Substitutions in a nanobody directed at a Chryseobacterium lipoyl-binding domain

A methionine in a short helix, just after a proline and a serine, marked the site studied on this lipoyl-binding domain-containing protein from Chryseobacterium. All structures and outcomes below came from computational prediction, and none from experiment.

Target sequence: MKIEEIRIPSMMGENVKVKKWYVKNNEMVKKNSLLVEIESGDFDMEINSNYSGKLKILLQEDSYGKTNDVLCTITY

Starting nanobody (VHH): QVQLQESGGGLVQAGGSLRLSCAASGSTSPILAAGWYRQAPGKQREFVAISYGEKARYAGSVKGRFTISRDNAKNTVYLQMNSLEPEDTAVYYCNVEIDRRAYWGQGTQVTVSA

The predicted pose of the binder on its target:
């Protein structure tokens, strides 16, 4: 069993809004599945999974995070 | 330690093209995300382009004219700038994420003459 973390990219800054999750907590996702849209003051970004497995959401829709905060994990 | 080498800037006439490069050395880890920002004299640094995963985003003022790309084998990010306008004149900075850390280049001057 391996757990992989998907984090807010380090270049996004300190005030990053989770705009929308396209998947649900505990959903099985595939590599390249669209997961989440996040937004900073400069741009928005859609993040896809690099892994296939079970998704656990750690930052909820409409919450704020900062660079390197864990958005979700993939267990496989 | 990671070092960034920017190149490709210079003087070009309006309507011309330039290709900026930003090569990362000192790490065997891949570039996970990369972007370009610019700062014109007397203005704040502004976003130009970002590449993350298989996606790219552009500032509205450069959309359709600029293309960001990456060569992960060379740990290099590029900015192809076409149809350049005098208002594109600025110092261009690359920004890359490696191993969950952000690194900034020293900047390269791009000057577009009428």

Residues were numbered sequentially along each chain, not by an antibody scheme. In the starting model, the nanobody's CDR2 and framework Phe47 covered the target's Met11, Phe43 and Met45, while CDR3 lay against target Arg7, Ser10 and Asn68. Each mutant was built from, and compared with, the best design so far, termed the incumbent. All substitutions were in the nanobody.

The first mutant carried G53R in CDR2, where the glycine had no stable contact with the target. The modelled interface improved, and this mutant became the incumbent. Arg53 formed a salt bridge with target Glu4, packed against Ile6 and Ile47, and hydrogen-bonded to the Asn48 backbone. Its long, positively charged side chain probably reached a surface that glycine could not. Neighbouring nanobody Tyr52 also gained a hydrogen bond to the target's Arg7 backbone.

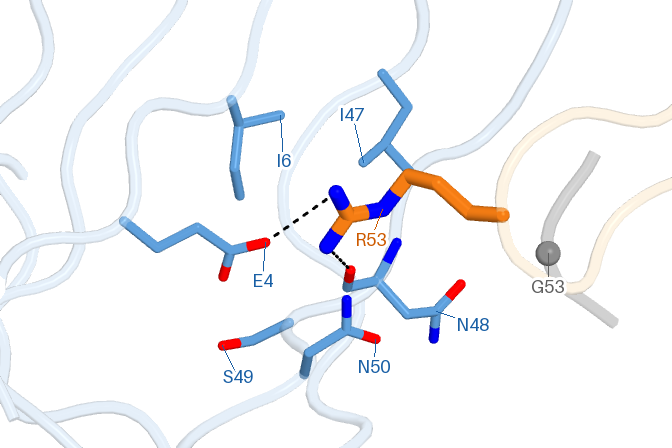
G53R near target Glu4, Ile6, Ile47 and Asn48, with the old side chain gray, the new one orange and target residues blue. The close-ups each come from a single predicted structure, whose polar contacts are dashed; the description keeps to bonds found in a majority of the models.

Y52N/R53P/R57K altered three CDR2 residues. Tyr52 had rested on target Pro9, Met45 and Ile47, Arg53 had paired with Glu4, and Arg57 had touched Asp44 and Met45. The combination was predicted to be very harmful, and no reliable binding pose emerged. Losing both an aromatic ring and a salt bridge was a plausible cause.

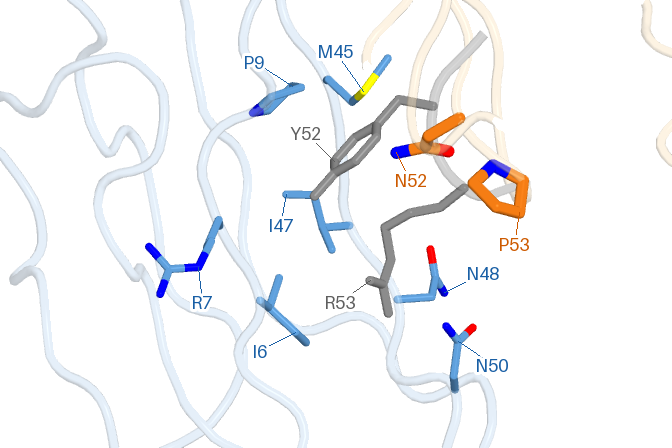
Y52N/R53P superposed on the incumbent's pose, near target Ile6, Pro9, Met45 and Ile47.

A34P/I50Y/Y52D/R100N spanned all three CDRs. Ala34 had grazed target Met11, Ile50 had packed against Met11 and Phe43, and Tyr52 had covered Pro9. Arg100 had contacted target Glu5, Arg7 and Asn68. The modelled interface deteriorated severely, leaving the nanobody without a trustworthy placement. Aspartate may have suited the nonpolar patch poorly, although the four effects could not be separated.

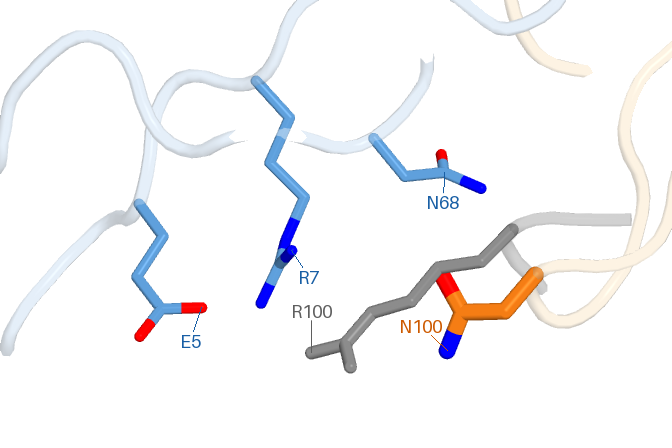
R100N superposed on the incumbent's pose, near target Glu5, Arg7 and Asn68.

In I50L/R57Q/E97K, the outgoing Ile50 had touched target Met11 and Phe43, and Arg57 had touched Asp44 and Met45. Glu97, in CDR3, had hydrogen-bonded to target Ser10, including its backbone. Great harm was predicted, with no dependable pose. One possible reason was that lysine could not accept hydrogen bonds as the carboxylate had.

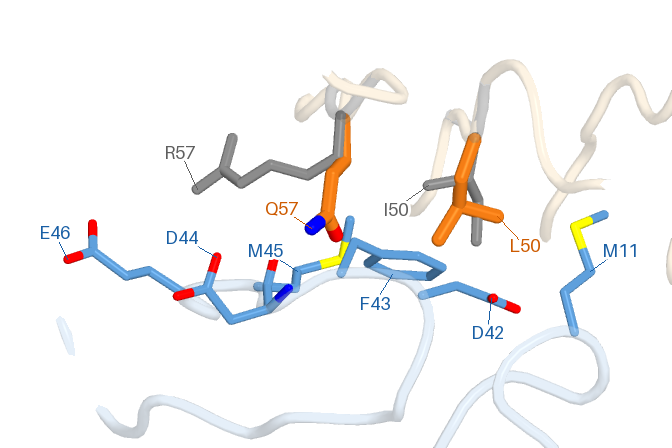
R57Q/I50L superposed on the incumbent's pose, near target Met11, Phe43, Asp44 and Met45.

A33T/Y52N/A102Y replaced Tyr52 and two alanines. Ala33 had brushed target Pro9 and Met11, and Ala102 had brushed Ser10. The modelled interface deteriorated sharply, and the complex could not be placed with confidence. Loss of the ring's packing, crowding by the larger residues, or both might have been responsible.

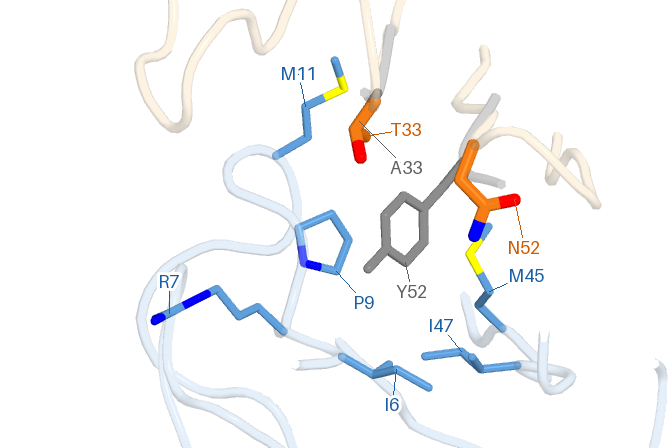
Y52N/A33T superposed on the incumbent's pose, near target Pro9, Met11, Met45 and Ile47.

The next mutant was I31F/K55R/R57H/E97D. Ile31 had made no lasting contact, Lys55 had engaged target Glu46 and Asn48, Arg57 had lain on Asp44 and Met45, and Glu97 had bonded to Ser10. The set was predicted to be helpful and was carried forward. Asp97 kept the Ser10 hydrogen bonds, added a salt bridge with target Arg7 and packed against Met11. Arg55 bonded to target Asn32 and Asn48, His57 retained Met45, and Phe31 stayed clear. The shorter acid may have fitted better, but no substitution was isolated.

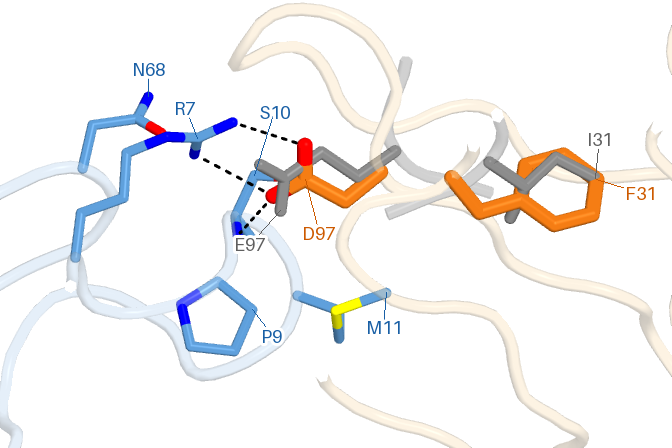
E97D/I31F with target Arg7, Pro9, Ser10 and Met11.

R100N was then made alone. The CDR3 arginine had formed a salt bridge with target Glu5 and packed against Asn68 and the like-charged Arg7. The modelled interface deteriorated, so the incumbent stood. Asn100 kept only the backbone hydrogen bond to Asn68. In this background, the lost salt bridge and packing apparently outweighed any relief of charge repulsion.

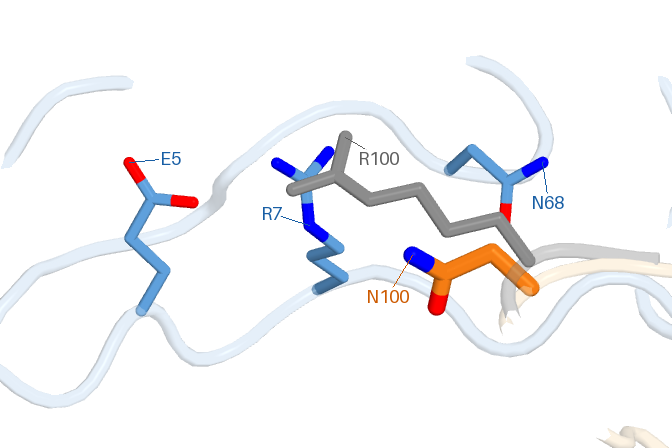
R100N with target Glu5, Arg7 and Asn68.

D99G removed a CDR3 side chain that had only skimmed target Arg7. It was predicted to be harmless, but offered no clear gain and was not kept. Gly99 remained just as marginal, suggesting that the aspartate had contributed little.

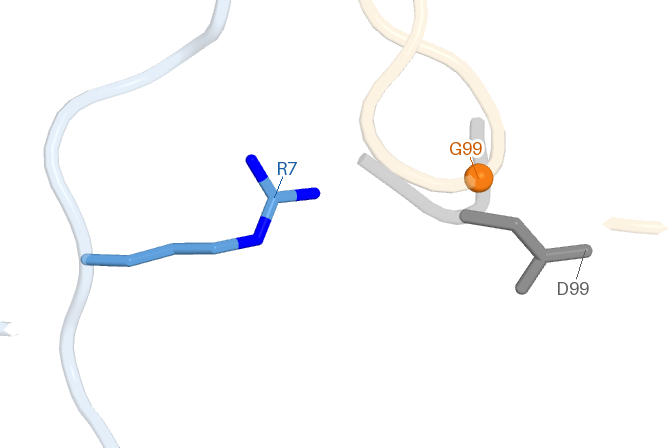
D99G beside target Arg7.

Y52D/R55L/N95G replaced Tyr52 on the target's nonpolar patch, Arg55 at target Asn32 and Asn48, and the CDR3 residue Asn95 against Met11. The predicted effect was very harmful, and the pose became uncertain. The mutant had probably given up too much packing and hydrogen bonding at once.

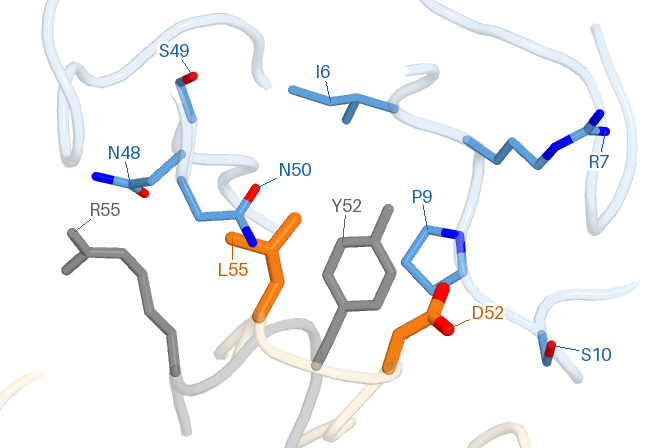
Y52D/R55L with target Arg7, Pro9 and Asn48.

L32G removed a CDR1 leucine that had packed against target Arg7 and Pro9. This was predicted to be harmful and was dropped. Gly32 made no persistent contact, although nanobody Arg55 gained a salt bridge with target Glu46. Lost packing or a more flexible loop could have accounted for the result.

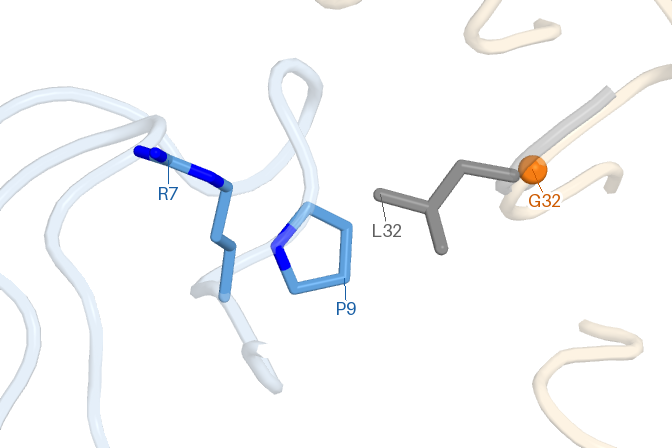
L32G with target Arg7 and Pro9.

I50Y/Y52I exchanged two CDR2 residues, the isoleucine on target Met11 and Phe43 and the tyrosine on Pro9, Met45 and Ile47. The modelled interface deteriorated greatly, yielding no credible pose. Since the overall composition was unchanged, the position of each side chain seemed to matter, beyond its nonpolar character.

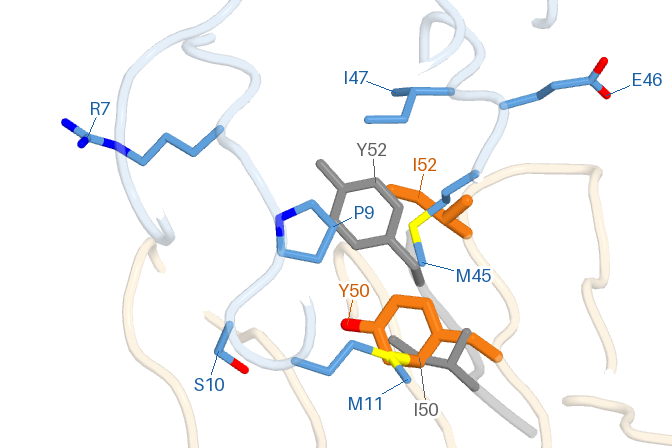
Y52I/I50Y with target Pro9, Met11, Met45 and Ile47.

R100N/R101K/A102S changed three consecutive CDR3 residues. Arg100 had contacted target Glu5, Arg7 and Asn68, Arg101 had lightly touched Ser10, and Ala102 had packed against Ser10 and bonded to it through the backbone. The modelled interface improved, giving a new incumbent. Ser102 hydrogen-bonded to Ser10, Asn100 kept its backbone bond to Asn68, and Lys101 had no stable contact. Framework Tyr37 gained contacts with target Met11 and Asp42, while nanobody Leu32 left Pro9. Because R100N alone had been unfavourable, the gain presumably depended on one or both accompanying substitutions.

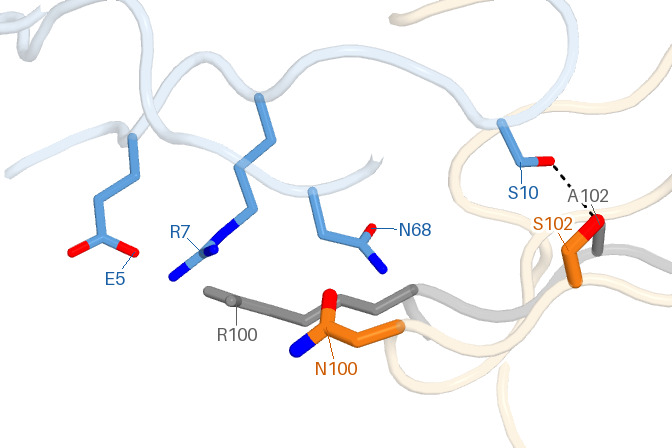
R100N/A102S with target Glu5, Arg7, Ser10 and Asn68.

L32T/D99G involved two residues that by then made no stable contact with the target. The pair was predicted to be helpful and entered the incumbent. Neither Thr32 nor Gly99 gained a contact, so the contacts did not explain the improvement. An effect on loop conformation was possible.

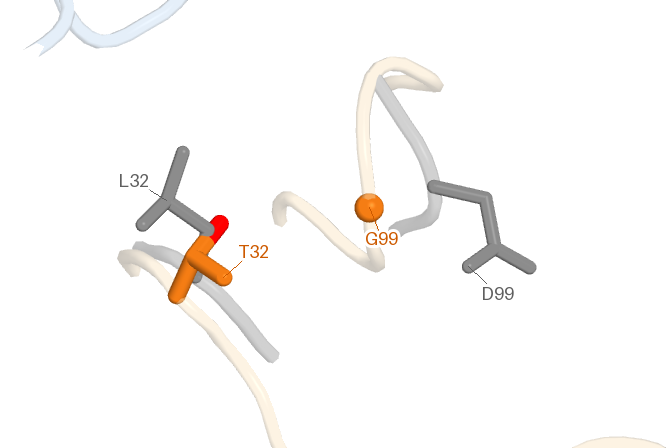
L32T/D99G, with no target residue near enough to be drawn.

In R53G/N95I/D97S, the original Arg53 had contacted target Glu4, Ile6, Asn48 and Asn50. Asn95 and Asp97 had both hydrogen-bonded to Ser10, and Asn95 had also touched Met11. Severe harm was predicted, and no convincing pose was found. Polar anchors in CDR2 and CDR3 had probably been weakened together.

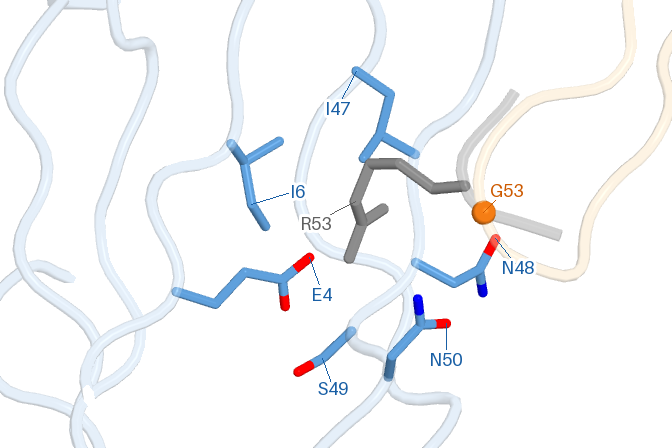
R53G superposed on the incumbent's pose, near target Glu4, Ile6, Asn48 and Asn50.

G35S/Y52K/R55Q/N100Q replaced Gly35 at the edge of target Met11, Tyr52 over Pro9, Met45 and Ile47, Arg55 at the target's asparagine cluster, and Asn100 against Asn68. The modelled interface deteriorated drastically, without a well-defined pose. Lysine was likely a poor stand-in for the tyrosine ring, though the other substitutions might have contributed.

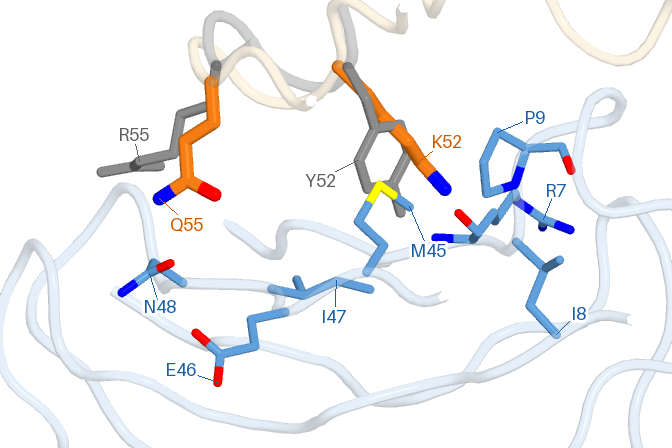
Y52K/R55Q superposed on the incumbent's pose, near target Pro9, Met45, Ile47 and Asn48.

R53N/H57L/N100E altered the arginine paired with target Glu4, the histidine on Met45 and the asparagine at Asn68. It was predicted to be harmful and was not retained. Asn53 kept only the bond to the target's Asn48 backbone. Leu57 packed against Phe43 and Met45, and Glu100 formed a salt bridge with Arg7 but sat near the like-charged Glu5. The new contacts apparently did not offset that repulsion and the lost reach of arginine.

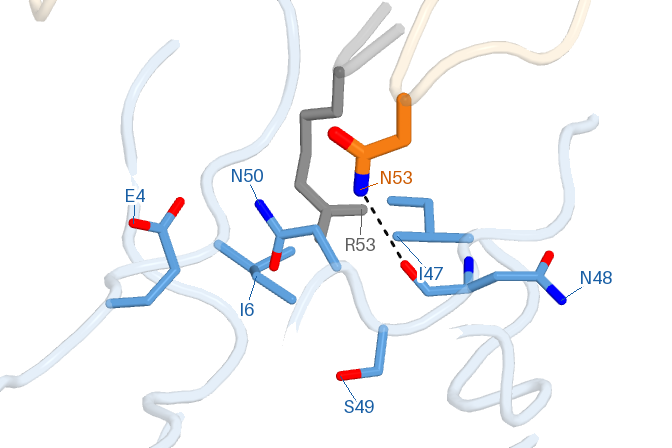
R53N with target Glu4, Ile6, Asn48 and Asn50.

A33S/H57W/D97S replaced Ala33, which had grazed target Pro9, His57 on Met45, and Asp97, which had bonded to Ser10. The modelled interface deteriorated greatly, and the incumbent was unchanged. Ser33 hydrogen-bonded to Ser10, and Trp57 contacted Phe43, Met45 and the Asp44 backbone, but Ser97 hardly reached Ser10. Nanobody Arg45 also lost its salt bridge with target Asp42. The missing carboxylate, or a shift forced by the bulky tryptophan, may have outweighed the added contacts.

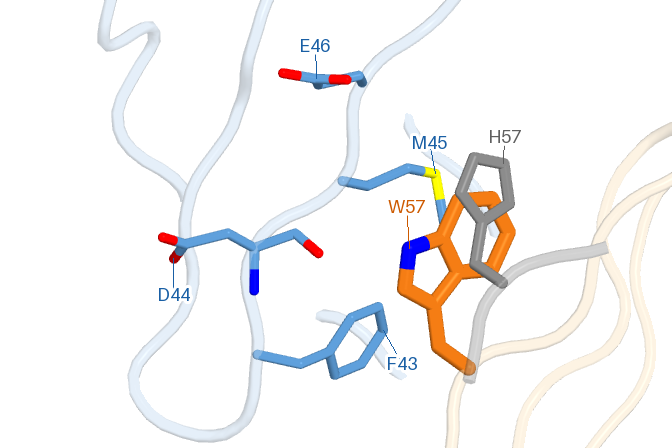
H57W with target Phe43, Asp44 and Met45.

The best design overall was the incumbent established by L32T/D99G. It carried I31F/L32T/G53R/K55R/R57H/E97D/D99G/R100N/R101K/A102S, and its confidently modelled interface was far better than that of the start.

Final sequence: QVQLQESGGGLVQAGGSLRLSCAASGSTSPFTAAGWYRQAPGKQREFVAISYRERAHYAGSVKGRFTISRDNAKNTVYLQMNSLEPEDTAVYYCNVDIGNKSYWGQGTQVTVSA

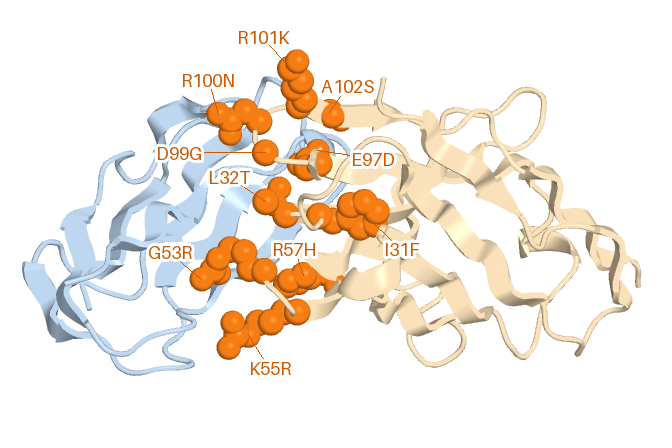
The final complex, with the target pale blue, the nanobody pale orange and side chains differing from the start as orange spheres.

Taken together, the predictions favoured a close-fitting cover for the target's Pro9, Met11, Phe43, Met45 and Ile47, supplied mainly by nanobody Tyr37, Phe47, Ile50 and Tyr52, with His57 at the edge. Every mutant that replaced Ile50 or Tyr52 lost its reliable pose, although neither was changed alone. Beside this core, they favoured a long cation at nanobody position 53, reaching target Glu4, the clearest single gain. Nanobody Arg55 bonded to target Asn32 and Asn50, and Arg45 paired with Asp42. Target Ser10 was best served by compact hydrogen-bonding partners, namely nanobody Asn95, Ser102 and an acid at position 97.

The predictions argued against removing the ring at nanobody position 52, swapping it with Ile50, shortening Arg53 or giving up the carboxylate at 97, though this evidence came largely from combined substitutions. Added contacts did not guarantee a better model, and the preferred residue at position 100 appeared to depend on its neighbours.